# Side-chain variation in a nanobody designed against a DUF2922 protein

The target was a DUF2922 domain-containing protein from Lactobacillales.

Target sequence: MTHHTFVEKKLHLRFKGSDRKTKNLIISRPKDKLKKDSANIAMESIIGAKLFEKDGVQLYEGRRDAYYKTRRVDVFL

Starting nanobody, numbered sequentially rather than by an antibody scheme: QLQLVESGGGLVQAGGSMRLSCAASRNVDFNVYGWHRQAPGKQRELVAKIVGGRINYADSVKGRFTISRDNTKNTVYLQMNSLKVEDTAVYYCVALSYDEVRAYWGQGTQVTVSS

Predicted starting complex, target first:
């Protein structure tokens, strides 16, 4: 019987757009676990870059939060 | 520590052309590149961007400016043709790395278009 595990970790950065709605930026292969202060600095740099607008809305205008989402699949057969 | 370095700015006559370059100080995979500009007394504006191979321009430069990048991935260019006095500004490059979870700015390069 062969066992193996698949683990997928993604970093979710949630921003407030200029329309006051939540915009999610997902990093599929994050390198290191961000500390709180580093995550804030990272998100503020993205906000300041002003690179993303859609239909008159600035997607990343303010911060909401950041979290890691981990998916684990243990295959036992 | 990563720095973006702009070059290629200067003085040019109206109707002329100029090419700006922006290079990263180390090898980083950037996902998004952009050029902003800020004219005296004006707000900074996005001029051009590349997002995953999609290119967008501000209406004021469409058809005159071309953003591109080197296939080696750490240099972005802005080709500016048919320059107008209104294009006079400090031009800044900006790049976003998803791996670094960070956007970086260059220090800016002055472009002055004289009539």

All structures and outcomes described here were computed, not measured, and real binding may differ from these predictions.

## The CDR3 loop

The first variant carried p.Asp99Tyr in the binder's CDR3, where the aspartate had rested against target Lys31. Predicted affinity rose sharply. The tyrosine lay against both Pro30 and Lys31 in a target loop, and its backbone formed a hydrogen bond with that of Lys31. An aromatic ring probably suited the proline and the aliphatic part of the lysine better than a short carboxylate did. This variant became the parent sequence.

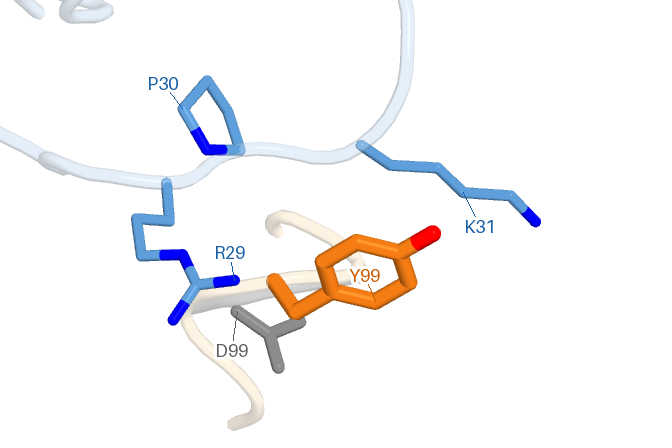
The p.Asp99Tyr site beside target Arg29, Pro30 and Lys31, with the old side chain in gray, the new one in orange and target residues in blue. Each close-up shows one of several predicted models, with close polar atoms joined by dashes; the text goes by what most predictions agree on, which may be fewer bonds.

The mutation p.Leu96Thr replaced a CDR3 leucine that touched Ile46 and Phe52 of the target. By the model, this variant was far less likely to bind than the parent sequence. It could not be placed reliably on the target, so no new contacts could be assigned. A hydroxyl group may have been poorly accommodated between two hydrophobic side chains.

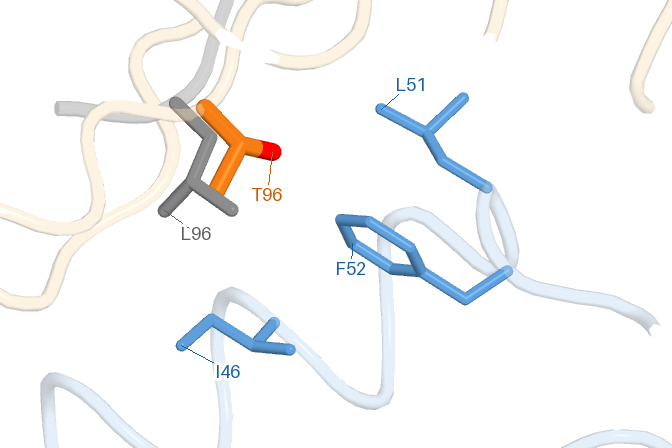
The p.Leu96Thr site with target Ile46, Leu51 and Phe52.

With p.Leu96Val, the same leucine facing target Ile46 and Phe52 was shortened but kept nonpolar. The mutation was predicted to be tolerated, with no clear gain, and was not retained. Valine reached Phe52 but not Ile46. Elsewhere, binder Lys49 gained contact with target Leu51 and a hydrogen bond to the Glu53 backbone, binder Tyr98 reached target Leu25, and binder Trp105 lost target Gly48. Since valine and threonine are similar in shape, polarity seemed to matter more here than length.

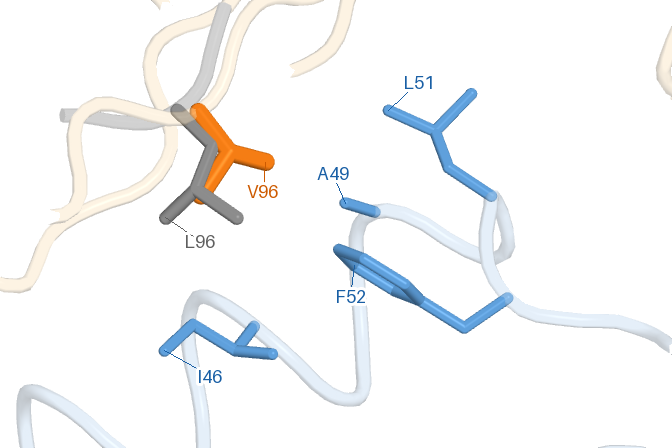
The p.Leu96Val site with target Ile46, Ala49, Leu51 and Phe52.

The variant p.Leu96His/p.Tyr98His altered both the leucine against target Ile46 and Phe52 and a tyrosine that lay on Ile27 in a target strand. It was far inferior by the score, and no dependable complex emerged. Polar imidazole rings plausibly matched this hydrophobic surface poorly, although the two mutations could not be judged separately.

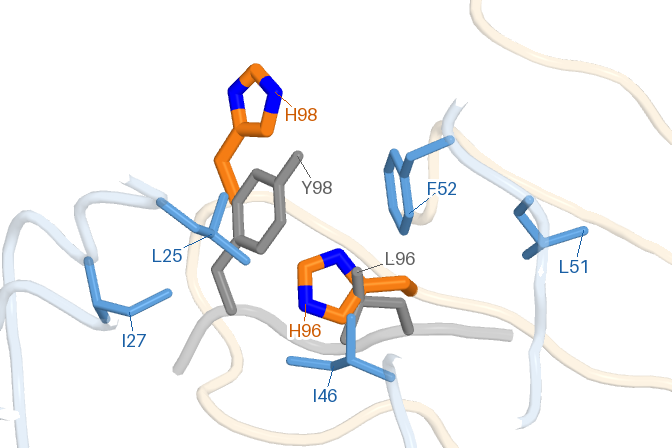
The p.Leu96His/p.Tyr98His sites with target Leu25, Ile27, Ile46, Leu51 and Phe52.

In p.Tyr99Gln/p.Ala103Asn, the ring on target Pro30 and Lys31 was replaced along with a CDR3 alanine, which touched Ser45 in a target helix and hydrogen-bonded to it through its own backbone. The variant was predicted to bind much worse, and its position on the target was uncertain. Loss of the ring, crowding beside the helix, or both could have been responsible.

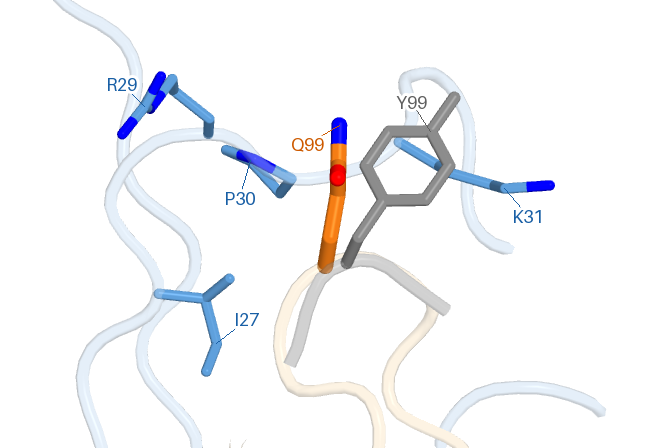
The p.Tyr99Gln site with target Ile27, Arg29, Pro30 and Lys31.

The variant p.Tyr98Pro/p.Tyr99Arg exchanged adjacent tyrosines, the first touching target Ile27 and the second Pro30 and Lys31. Predicted affinity fell steeply, with no trustworthy binding arrangement. Proline may have distorted CDR3, and arginine would have brought positive charge near target Arg29 and Lys31, but neither effect was isolated.

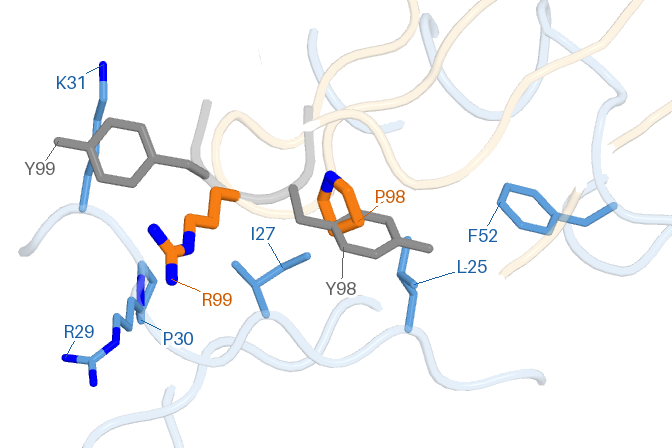
The p.Tyr98Pro/p.Tyr99Arg sites with target Leu25, Ile27, Arg29, Pro30, Lys31 and Phe52.

The single mutation p.Tyr98Trp enlarged the ring lying on target Ile27. By the score, the variant was about level with the parent sequence, which was kept. Tryptophan spanned target Leu25, Ile27 and Phe52, while binder Lys49 gained contact with target Leu51 and binder Trp105 lost target Gly48. The site apparently had room for a larger aromatic residue, though the wider coverage brought no evident benefit.

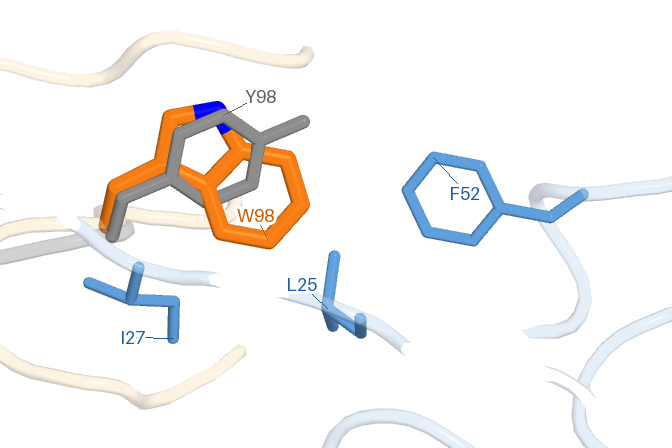
The p.Tyr98Trp site with target Leu25, Ile27 and Phe52.

## Around the target helix

At the base of CDR3, p.Val94Leu lengthened a side chain that sat against target Ala49 and Leu51. The mutation was predicted to be severely damaging. Leucine kept both partners, and binder Val101 gained target Leu13, but binder Val32 and His36 lost their packing against target Phe52 and Lys50, respectively. The added bulk probably displaced the target loop that follows the helix.

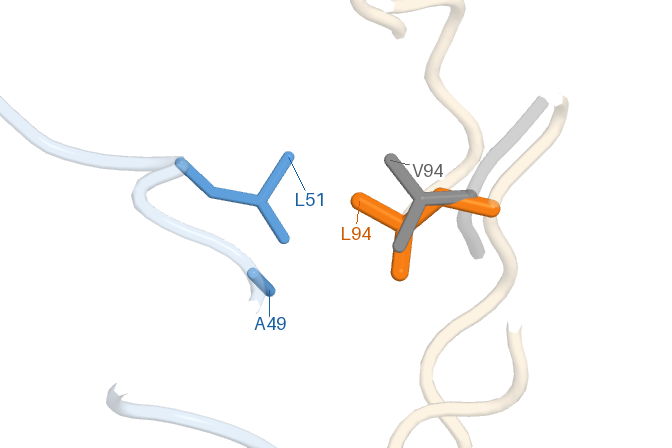
The p.Val94Leu site with target Ala49 and Leu51.

The variant p.Lys49Trp/p.Val101Lys changed a CDR2 lysine that hydrogen-bonded to the backbone of target Leu51, and a CDR3 valine nestled among target Leu11, Ile27, Leu34 and Ala42. The model rated it much less likely to bind and gave no reliable placement. Burying a charge in that hydrophobic pocket would probably be costly, although replacing the hydrogen-bonding lysine with a bulky ring may also have contributed.

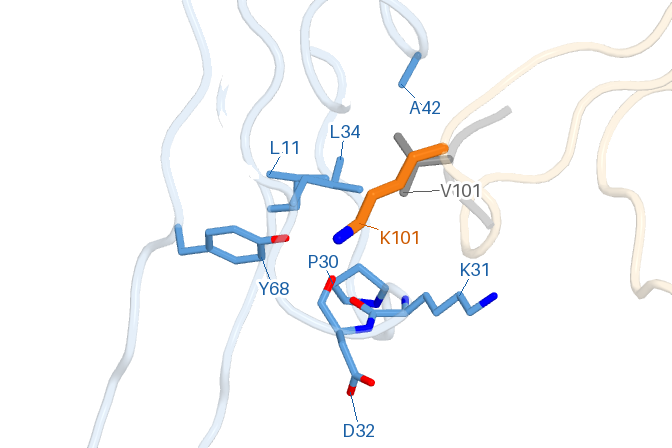
The p.Val101Lys site, with the variant superimposed on the pose of the parent sequence, among target Leu11, Pro30, Lys31, Asp32, Leu34, Ala42 and Tyr68.

In p.Glu100Leu/p.Arg102Tyr, two charged CDR3 residues were replaced, the glutamate having only grazed target Lys31 and the arginine target Ser45. The variant was predicted to bind better and became the parent sequence. Leu100 settled against Lys31, and Tyr102 lay along Ile41, Ala42 and Ser45 of the target helix. Binder Val101 exchanged target Ala42 for Pro30, and binder Trp105 lost target Gly48. Closer nonpolar packing probably explained the gain, which could not be assigned to either mutation alone.

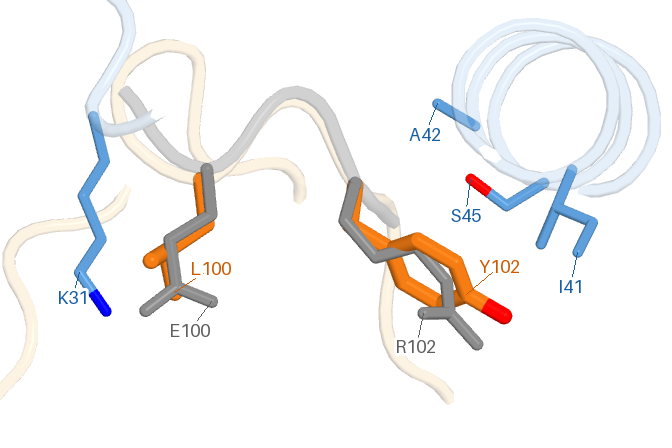
The p.Glu100Leu/p.Arg102Tyr sites with target Lys31, Ile41, Ala42 and Ser45.

On this background, p.Tyr99Asp restored the starting residue in place of the tyrosine that engaged target Pro30 and Lys31. Predicted affinity dropped markedly. Aspartate merely brushed target Arg29 and Lys31, the backbone hydrogen bond disappeared, and binder Val101 shifted from target Pro30 back to Ala42. Despite its basic residues, this loop appeared to favor a packing surface over an opposite charge.

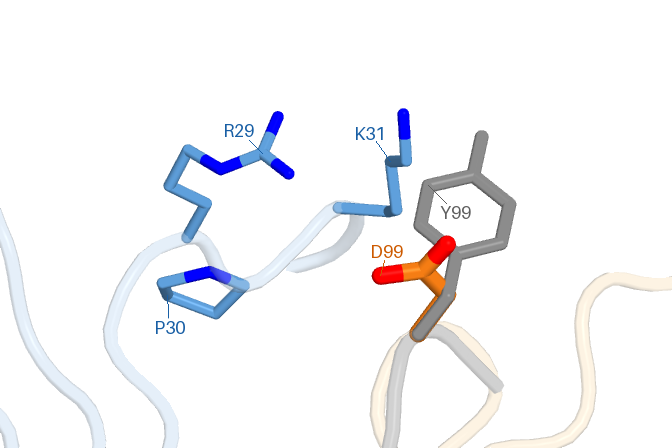
The p.Tyr99Asp site with target Arg29, Pro30 and Lys31.

The mutation p.Ala103Thr introduced a branched side chain where alanine touched target Ser45 and bonded to it through the binder backbone. The variant was greatly inferior by the score. Threonine preserved these interactions, added a hydrogen bond to the Ser45 backbone and reached target Ala49. However, binder Val94 lost its packing against Ala49, as did binder His36 against target Lys50. The larger residue may have gained its local contacts by wedging the neighboring surfaces apart.

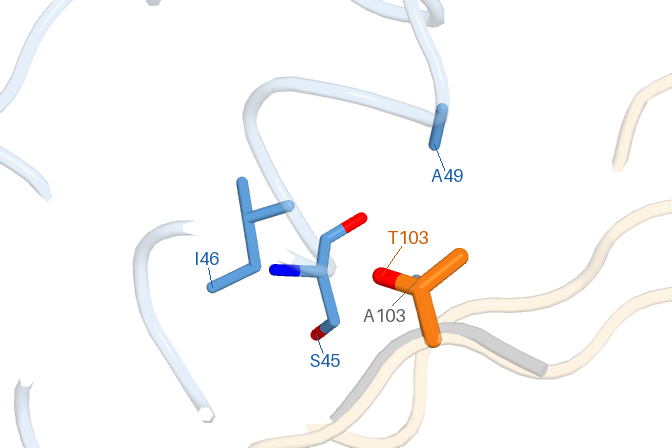
The p.Ala103Thr site with target Ser45, Ile46 and Ala49.

## CDR1, CDR2 and the target loop at Leu51

In CDR1, p.Gly34Tyr placed a large ring where glycine had made only marginal contact with target Leu51. It was predicted to be highly damaging, and the model found no convincing complex. The absence of a side chain at this position probably left space that the target loop needed.

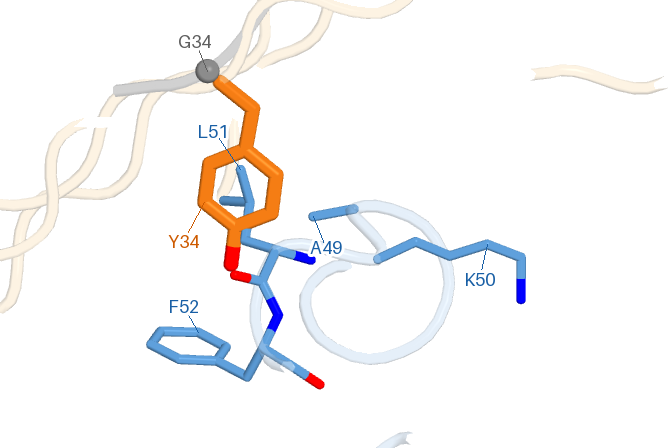
The p.Gly34Tyr site, with the variant superimposed on the pose of the parent sequence, beside target Ala49, Lys50, Leu51 and Phe52.

In CDR2, p.Val51Glu introduced a charge in place of a valine that scarcely reached target Phe52. The mutation was predicted to be advantageous and was carried into the parent sequence. Glutamate remained just as peripheral, and the only added contact was between binder Lys49 and target Leu51. It may have helped position that lysine, but the contacts did not clearly explain the gain.

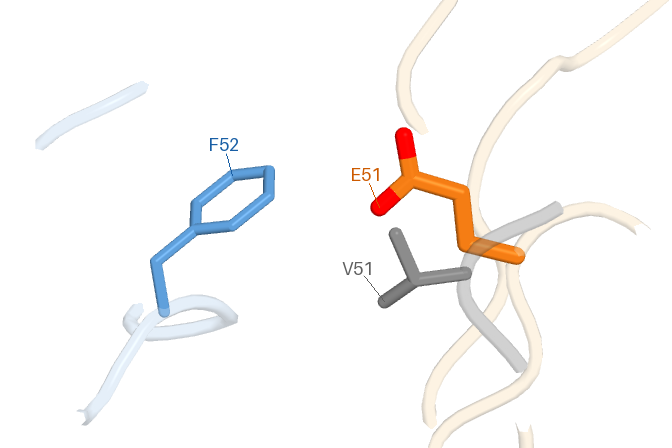
The p.Val51Glu site with target Phe52.

The variant p.Lys49Arg/p.Tyr99Leu changed the lysine that now both touched target Leu51 and bonded to its backbone, together with the tyrosine on target Pro30 and Lys31. It was predicted to bind worse. Arginine reproduced the lysine's interactions, whereas leucine touched Lys31 but lost Pro30 and the backbone hydrogen bond. This pointed to position 99 as the likelier cause, without excluding a cost from arginine.

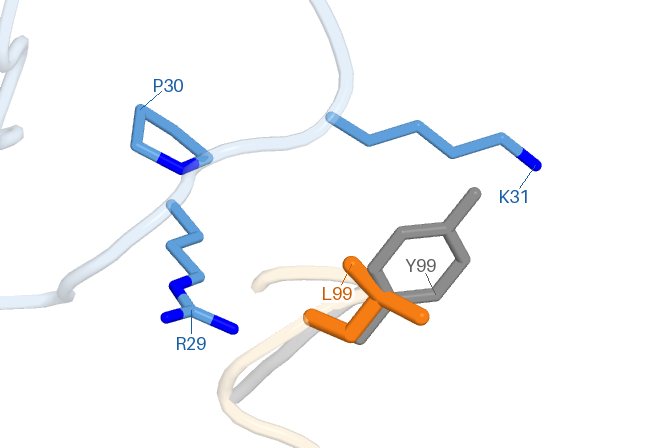
The p.Tyr99Leu site with target Arg29, Pro30 and Lys31.

## The target loop at Pro30 and the adjoining pocket

With p.Tyr99Trp, another aromatic residue replaced the tyrosine lying on target Pro30 and Lys31. Predicted affinity was essentially unchanged, and tyrosine was retained. Tryptophan kept both contacts and the backbone hydrogen bond to Lys31, supporting the inference that a flat ring mattered more than the tyrosine hydroxyl.

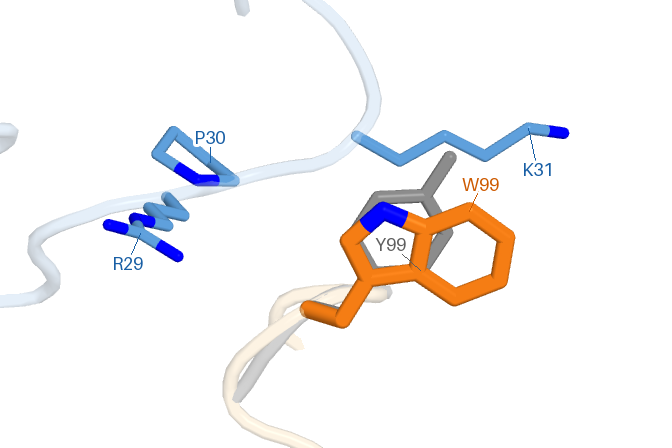
The p.Tyr99Trp site with target Arg29, Pro30 and Lys31.

The mutation p.Val101Phe enlarged the residue that, in the current parent sequence, sat among target Leu11, Ile27, Leu34 and Ala42. By the model, the variant was far less likely to bind. Phenylalanine kept those partners and also reached target Leu13, Ala39, Met43 and Ile46, but binder Tyr99 lost target Pro30 and its backbone bond to Lys31. Accommodating the ring probably pulled the adjacent part of CDR3 away from the target loop.

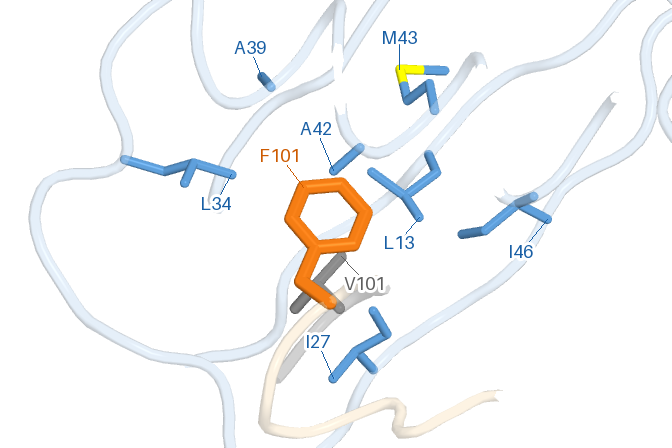
The p.Val101Phe site with target Leu13, Ile27, Leu34, Ala39, Ala42, Met43 and Ile46.

## The interface as a whole

The best design overall carried p.Val51Glu/p.Asp99Tyr/p.Glu100Leu/p.Arg102Tyr. It was predicted to bind far better than the starting nanobody, and its interface was modelled with confidence.

Final sequence: QLQLVESGGGLVQAGGSMRLSCAASRNVDFNVYGWHRQAPGKQRELVAKIEGGRINYADSVKGRFTISRDNTKNTVYLQMNSLKVEDTAVYYCVALSYYLVYAYWGQGTQVTVSS

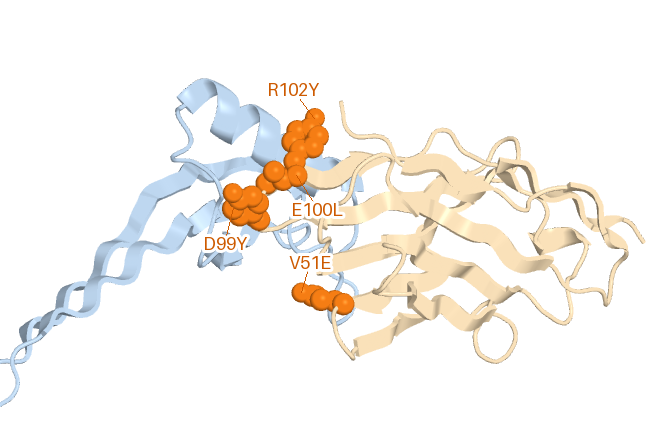
The whole final complex, with the target in pale blue, the binder in pale orange and the side chains that differ from the start as orange spheres.

The predictions favored a largely hydrophobic CDR3 with side chains closely matched to the available space. Binder position 99 was best served by tyrosine or tryptophan against target Pro30 and Lys31, and either ring also suited position 98 over target Ile27. Position 96 accepted leucine or valine against target Phe52, while valine was preferred at 94 and in the pocket occupied by 101. Leu100 and Tyr102 were favored as a pair, with the tyrosine covering the target helix. Outside CDR3, binder Val32, His36, Leu46, Lys49 and Trp105 held the target segment from Ala49 to Phe52, although most were never varied. Glutamate was preferred to valine at binder position 51, for uncertain reasons.

The predictions disfavored a polar residue at 96, aspartate at 99 and, on the evidence of a double mutation only, lysine at 101. They also disfavored the bulkier replacements tried for binder Gly34, Val94, Val101 and Ala103. At these tight positions, the model preferred compact residues that preserved neighboring packing and backbone hydrogen bonds, even where a larger side chain touched more of the target.